A methionine on one of the target's helices, with two phenylalanines nearby, offers a greasy patch for a binder to cover. The target is a pyrin domain-containing protein from Osteoglossiformes, possibly just one domain of it, and the binder is a nanobody.

Target sequence: MPKTVKDCLIDTFDDLDDVEFKKFKSKLVDRKEEPRIRKGTVQNADKLDLIDKLVSTFTEKDAGQVTVDILRSANFTQEANDLQKNLENVSMSFGLTGQSRPTYGPSAGCSTSMVNEKHFLDEHRTALIERVNNVNSILDRLLDKHILNSVSYSDISTLPNDQSKMRTLYNGPLKSCGNRGKDELFSILQDLQPYLMAELMNNKGDI

Starting nanobody: DVQLQASGGGSVQAGGSLRLSCVASQNILTFLAMGWYRQVPGSQRERVALINRLMILYAGSVEGRFTISRDNAKNSIYLQMNNLKPEDSAVYYCRATGPYSYWGQGTQVTVSS

Backbone model:
Amino acid sequence: MPKTVKDCLIDTFDDLDDVEFKKFKSKLVDRKEEPRIRKGTVQNADKLDLIDKLVSTFTEKDAGQVTVDILRSANFTQEANDLQKNLENVSMSFGLTGQSRPTYGPSAGCSTSMVNEKHFLDEHRTALIERVNNVNSILDRLLDKHILNSVSYSDISTLPNDQSKMRTLYNGPLKSCGNRGKDELFSILQDLQPYLMAELMNNKGDI
Amino acid sequence: DVQLQASGGGSVQAGGSLRLSCVASQNILTFLAMGWYRQVPGSQRERVALINRLMILYAGSVEGRFTISRDNAKNSIYLQMNNLKPEDSAVYYCRATGPYSYWGQGTQVTVSS
Repeated sequence: MPKTVKDCLIDTFDDLDDVEFKKFKSKLVDRKEEPRIRKGTVQNADKLDLIDKLVSTFTEKDAGQVTVDILRSANFTQEANDLQKNLENVSMSFGLTGQSRPTYGPSAGCSTSMVNEKHFLDEHRTALIERVNNVNSILDRLLDKHILNSVSYSDISTLPNDQSKMRTLYNGPLKSCGNRGKDELFSILQDLQPYLMAELMNNKGDI
Repeated sequence: DVQLQASGGGSVQAGGSLRLSCVASQNILTFLAMGWYRQVPGSQRERVALINRLMILYAGSVEGRFTISRDNAKNSIYLQMNNLKPEDSAVYYCRATGPYSYWGQGTQVTVSS
């Protein structure tokens, strides 16, 4: 019997005690993005009520990821990682029409070697932090593109060196900006640091 | 969405030549690099040749026999394979590197002794 997204959420919330569950609800209400869940709709909800509310508000498609994000914001990192892994298993389980699954195949369609490519900026994080220079020019372009807000721009641009600026960019704004923001930084780096970008491709770590 | 279309594979006797082509769906100058990889069943995919702004790189086993080139007007890269050996038999894939790696479908090269 295949697990559903709801089943994964039930298992996750079963691992939370009352204090942790209250913290999760507080973080959920603090969430600013639409659609929002108001305090009055969840303050007296038990775990099953909350799961139903998450699914109805965000749909079954998105409820899992929203829950992962909130768990991480509440510092329940292990629970978030476990849920993320379980949700990936649910997605694989439901993706097969007819369920005529081959015998577990390491089949080319299920092979991860071609599907799990990391973003270039994530692949080369350490080298980019260590070697990118003139970071203020990069920050200027990120601000112009609205990837970086004025507060973050000011905070990062005044750091003492390029390594600190890049590390802070990676640990803060770049983590929260999604792939669109990473794509913009990739483009900026290709324009401003073309030889470094080409040199990173000469390494043999990419097989 | 980047699409790469590889072609030019086939069967050839040892010592023969083949030319592989890979056509991209967008301007190839926007990529950081492009290249050719090959894979024999049961083995990991290995890099055969890479072309970027700085240089061209070849695997040691093909240096002097294979030549990678590009035609920016046709959004294409090529692999001229000369003096082919049975050990060059593999599925050959083209790759383009942007924010992610993009792969073409393979084209089979078979070299008979």

That methionine is the target's M201, and the phenylalanines are F120 and F186. Numbering runs sequentially along each chain, with no antibody scheme. Every structure and binding effect here is a prediction, and none has been measured. Each round mutates the current lead, the best design so far, in its binding loops (CDR1 to CDR3).

## Round 1: G98V

The binder's G98, in CDR3, only grazes the target's F120 and F186. Valine is predicted to impair binding severely. No reliable pose emerges, perhaps because the loop has no room for a side chain here.

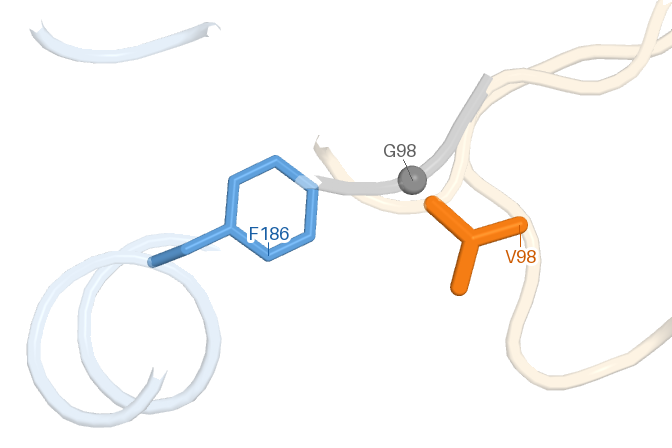
G98V overlaid on the earlier pose, with the old residue gray, the new one orange and the target's F186 blue. Throughout, dashed lines are the polar contacts of just the one model drawn; a bond that most other predictions lack is treated as absent in the text.

## Round 2: L32M+P99S

In CDR1, L32 rests on the target's F120, F186, M197 and M201. In CDR3, P99 lies against the target's H119, D183 and F186 and shares a backbone hydrogen bond with F120. The pair underperforms badly in silico. It cannot be placed with confidence, and neither mutation can be blamed alone.

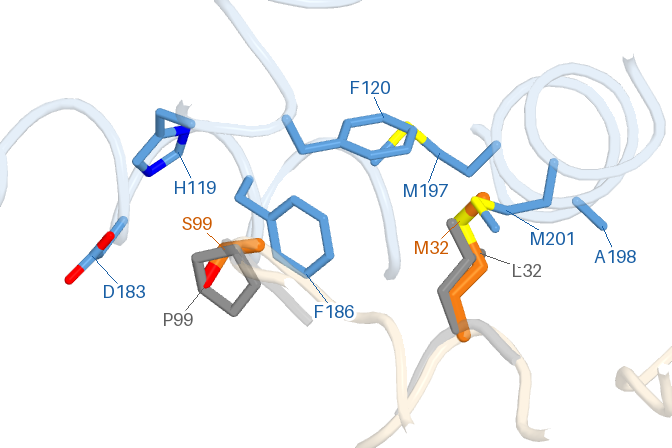
L32M+P99S on the earlier pose, with the target's H119, F120, F186 and M201.

## Round 3: P99M

Methionine replaces the same proline, beside the target's H119, D183 and F186. Predicted binding is essentially unchanged, and the current lead stays. The pose shifts but the contacts survive, including the backbone bond to F120, suggesting that another nonpolar side chain can serve.

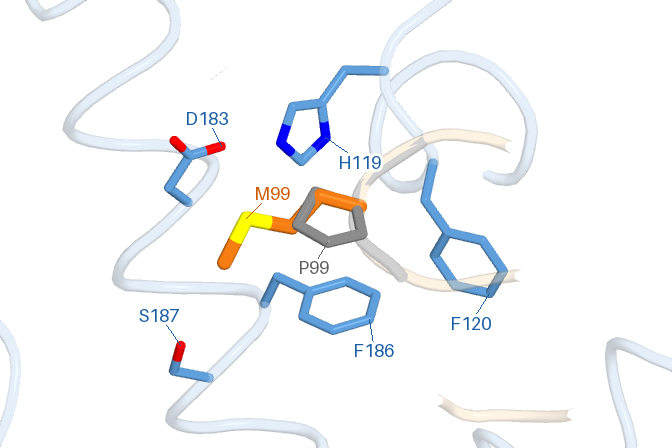
P99M with the target's H119, F120, D183 and F186.

## Round 4: L32I+Y100F

The binder's L32 covers the greasy patch, while Y100 touches the target's K118 and H119 and hydrogen-bonds to N179. This combination outperforms the starting design in silico and becomes the current lead.

I32 keeps leucine's partners and adds the target's Q190. F100 gives up the hydrogen bond but contacts the target's M114, E117, K118, H119 and N179. Better packing may explain the gain, though the two contributions cannot be separated here.

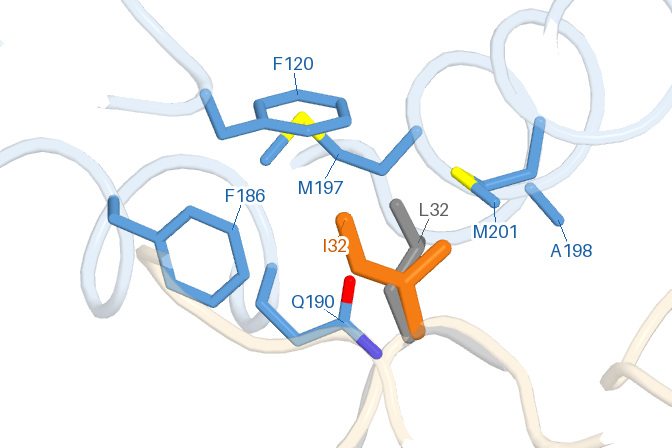
L32I with the target's F120, F186, Q190, M197 and M201.

## Round 5: T97Y+P99H

Both CDR3 positions receive aromatic rings: T97, which leans on the target's M201, and P99, next to its H119, D183 and F186. Binding is predicted to suffer greatly. No convincing pose is found, possibly because one or both rings crowd the interface.

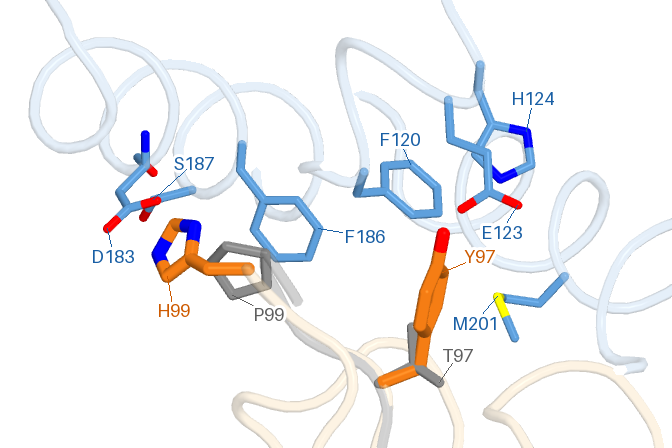
T97Y+P99H on the earlier pose, with the target's F120, D183, F186 and M201.

## Round 6: S101N

In the current lead, S101 just brushes the target's S113 and M114. Asparagine is predicted to improve binding and is carried forward. It hydrogen-bonds to the target's E117 through both backbone and side chain, which plausibly anchors CDR3. As the pose shifts, the binder's F31 gains a backbone bond to Q190, while its N52 loses one to A198.

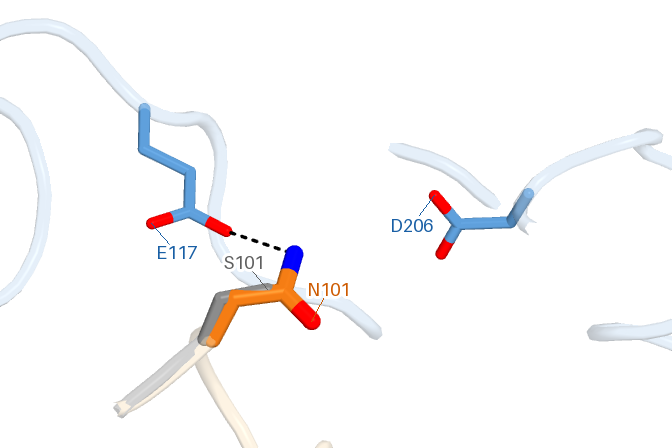
S101N with the target's E117 and D206.

## Round 7: G98S

Serine adds a small side chain where the binder's G98 skims the target's F120 and F186. It underperforms heavily in silico, leaving no trustworthy pose. Since even serine is costly, the loop may need a backbone shape that only glycine adopts easily.

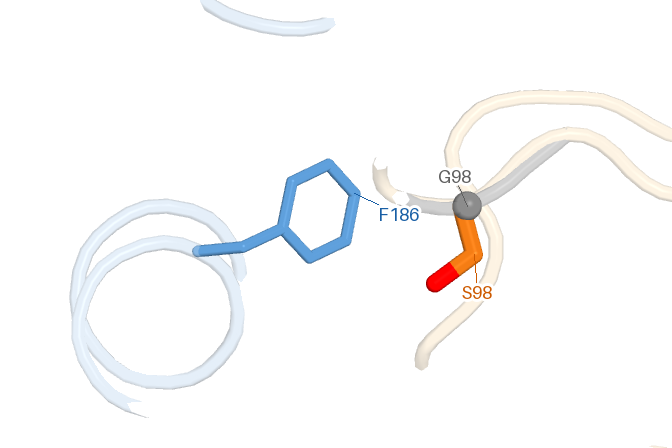
G98S on the earlier pose, beside the target's F186.

## Round 8: L54E+F100E

In CDR2, L54 sits against the target's Y195, A198 and E199, while CDR3's F100 meets E117, K118, H119 and N179. Two glutamates are predicted to impair binding sharply. The pose is uncertain, but trading nonpolar surface for negative charge near the target's E199 and E117 could hurt at either site.

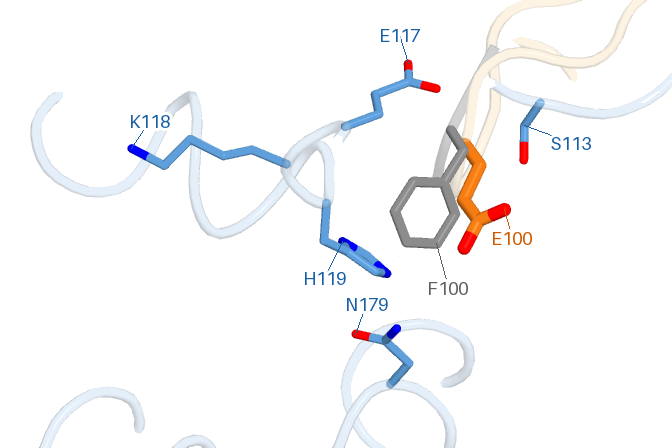
F100E on the earlier pose, with the target's E117, K118, H119 and N179.

## Round 9: G98Y

Tyrosine puts a large ring at the binder's G98, which makes only glancing contact with the target's F120 and F186. The variant falls far behind the current lead in silico. Like valine and serine, it gives no dependable pose, consistent with a need for glycine.

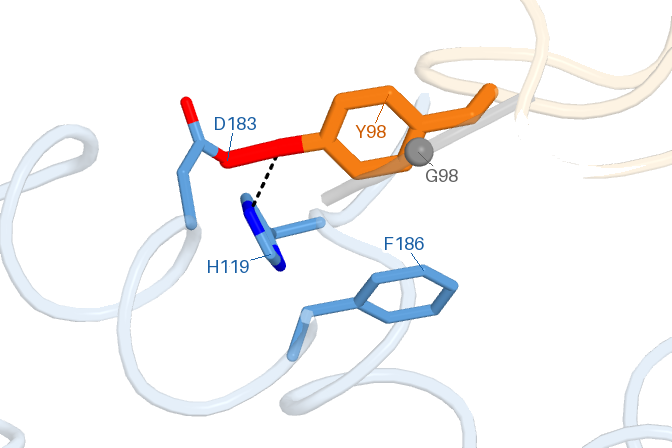
G98Y with the target's H119, D183 and F186.

## Round 10: I32W

The binder's I32 nestles among the target's F120, F186, M197, A198 and M201. Tryptophan is predicted to impair binding greatly. In a shifted pose it merely grazes F186, Q190 and M201, and the binder's R53 loses the target's P194 and Y195. The ring is probably too large to settle into the patch.

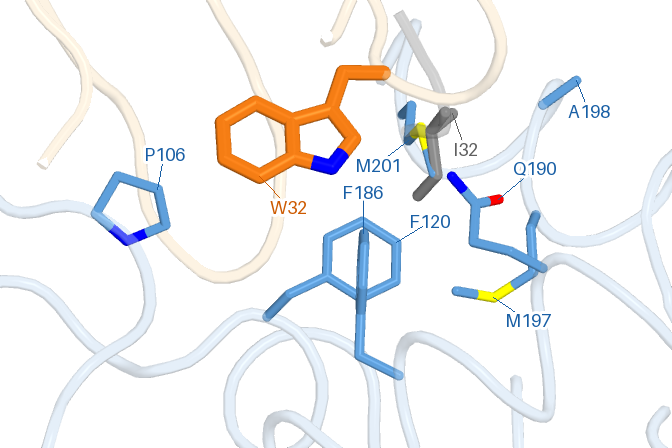
I32W with the target's F120, F186, Q190 and M201.

## Round 11: F100P

Proline replaces the binder's F100, whose ring lies along the target's E117, K118, H119 and N179. A steep loss of binding is predicted, with no reliable pose. Proline removes the aromatic surface and restricts the backbone, and either could matter.

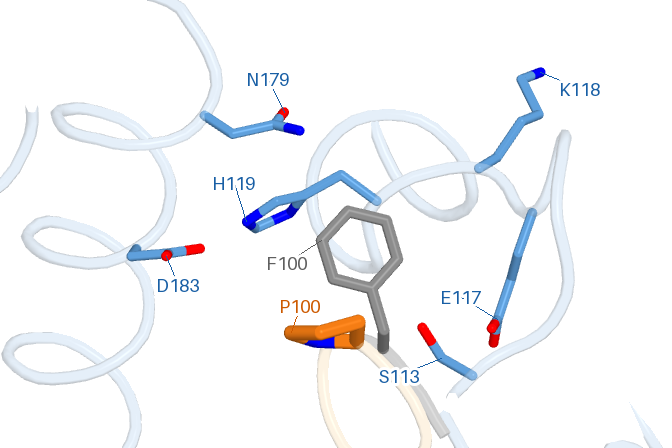
F100P on the earlier pose, with the target's E117, K118, H119 and N179.

## Round 12: I32L

This mutation restores the original leucine where I32 touches the target's F120, F186, M197, A198 and M201. It underperforms by a wide margin in silico. The pose shifts and the A198 contact goes, while the binder's L54 loses E199 and its R95 loses a bond to the backbone of D206. Since the two side chains are isomers, shape seems to matter, perhaps isoleucine's branch next to the backbone.

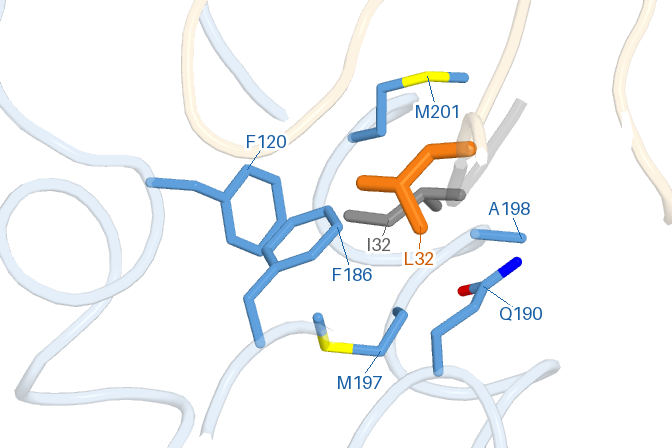
I32L with the target's F120, F186, M197, A198 and M201.

## Round 13: P99S

Serine now comes alone to the binder's P99, which presses on the target's H119, D183 and F186. It is predicted to impair binding and is dropped. In a shifted pose, S99 keeps the backbone bond to F120 and hydrogen-bonds to H119 and D183, but no longer packs against D183 or F186. The new bonds apparently do not repay the lost packing.

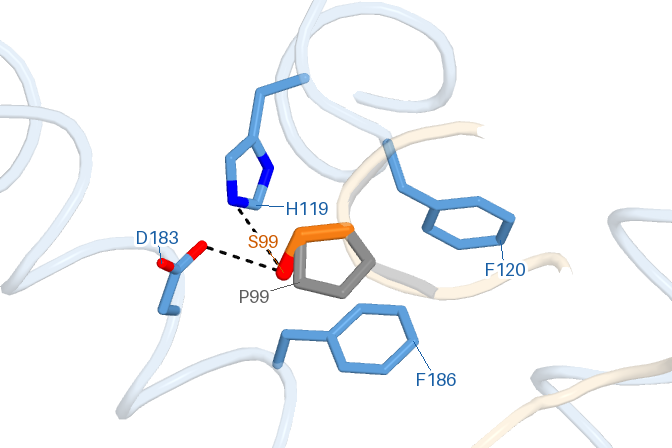
P99S with the target's H119, F120, D183 and F186.

## Round 14: F100N

A small amide takes the place of the binder's F100, against the target's E117, K118, H119 and N179. In silico, it underperforms drastically. No pose is credible enough to inspect, but the result fits a preference for an aromatic ring.

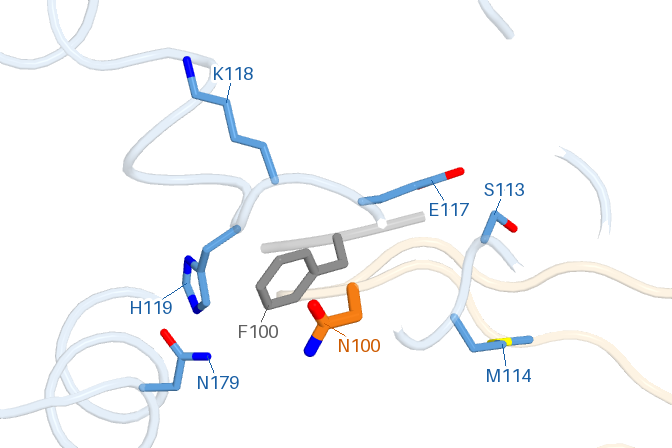
F100N with the target's E117, K118, H119 and N179.

## Round 15: L50N+F100P

In CDR2, L50 contacts the target's M201 and I207, while F100 covers its E117 to H119 stretch and N179. Together the mutations are predicted to impair binding severely, and the pose is unresolved. F100P was already very costly alone, so this says little about L50N.

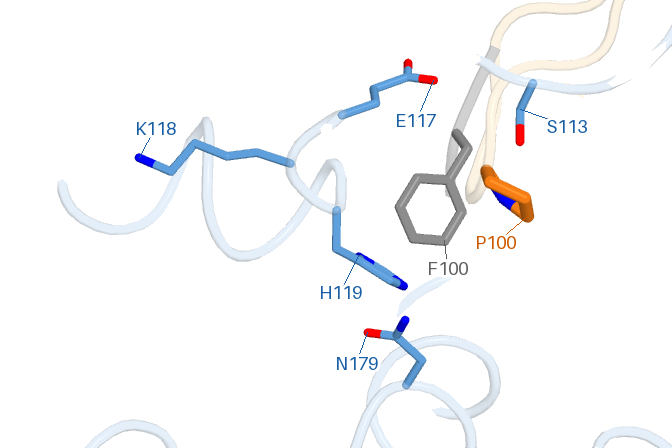
F100P on the earlier pose, with the target's S113, E117, K118, H119 and N179.

## Round 16: T97V

The binder's T97 rests on the target's M201, and valine swaps its hydroxyl for a methyl group. The variant outperforms the current lead in silico and replaces it. The pose shifts, yet V97 still touches just M201, so the contacts do not explain the gain. A fully nonpolar neighbor may simply suit methionine better.

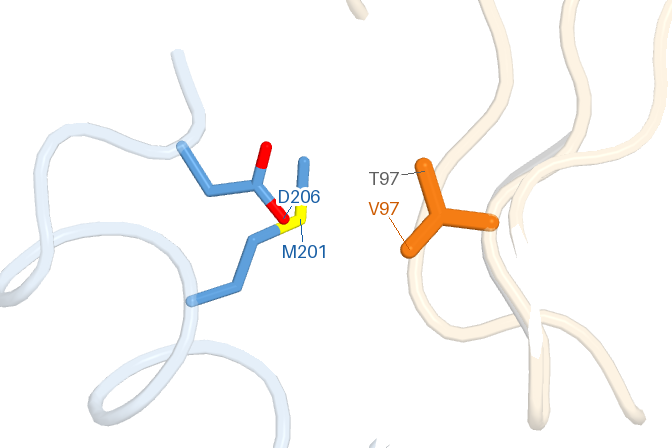
T97V with the target's M201 and D206.

## Round 17: R95I

In CDR3, R95 forms a salt bridge with the target's D206 and hydrogen-bonds to its backbone. Isoleucine is predicted to impair binding, so arginine stays. The pose shifts and I95 finds no lasting partner, making the lost polar link the likely cause.

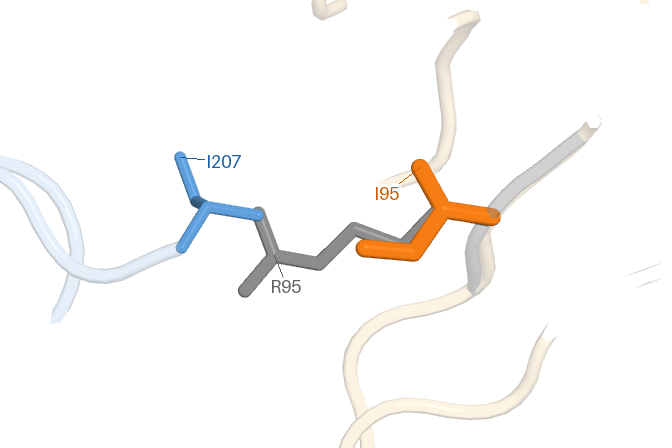
R95I near the target's I207.

## Round 18: I32V+R53I

The binder's I32 touches the target's F120, F186, M197, A198 and M201, and CDR2's R53 lies on P194 and Y195. The pair is predicted to improve binding and becomes the current lead.

In a shifted pose, V32 gives up only A198, which I53 picks up while keeping P194 and Y195. The binder's V97 now reaches the target's F120, and its N52 trades a hydrogen bond to N202 for one to the backbone of A198. The nonpolar surfaces may fit more closely, but neither mutation can take sole credit.

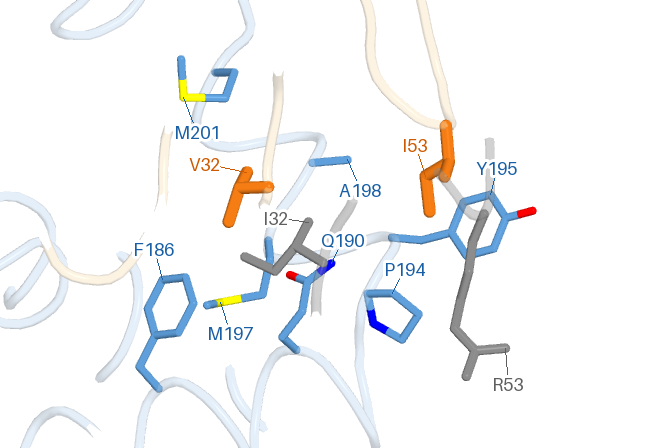
I32V+R53I with the target's F186, P194, Y195, A198 and M201.

## What the target wants

The best design overall carries L32V+R53I+T97V+Y100F+S101N. It far outperforms the start in silico, and its interface is predicted with confidence.

Final nanobody: DVQLQASGGGSVQAGGSLRLSCVASQNILTFVAMGWYRQVPGSQRERVALINILMILYAGSVEGRFTISRDNAKNSIYLQMNNLKPEDSAVYYCRAVGPFNYWGQGTQVTVSS

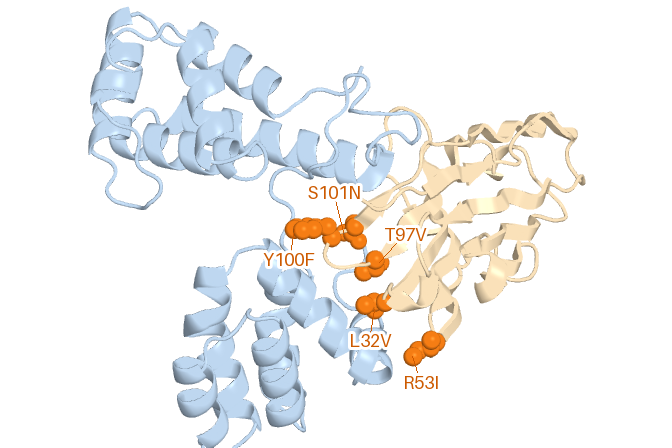
The final complex, with the target pale blue, the binder pale orange and the side chains that differ from the start as orange spheres.

The predictions favor compact, nonpolar side chains over the target's F120, F186, M197 and M201: isoleucine or valine at binder position 32, and valine at 97. Nearby, the binder's I53 and L54 cover the target's helix around Y195 and A198, though neither was tested alone.

In CDR3, they favor glycine at 98, proline or methionine at 99, and an aromatic ring at 100. Polar links flank this core, from the binder's N101 to the target's E117 and from its R95 to the target's D206.

They argue against tryptophan or a return to leucine at binder position 32, adding a side chain at 98, serine at 99, losing the aromatic ring at 100, and trading the arginine at 95 for a nonpolar residue.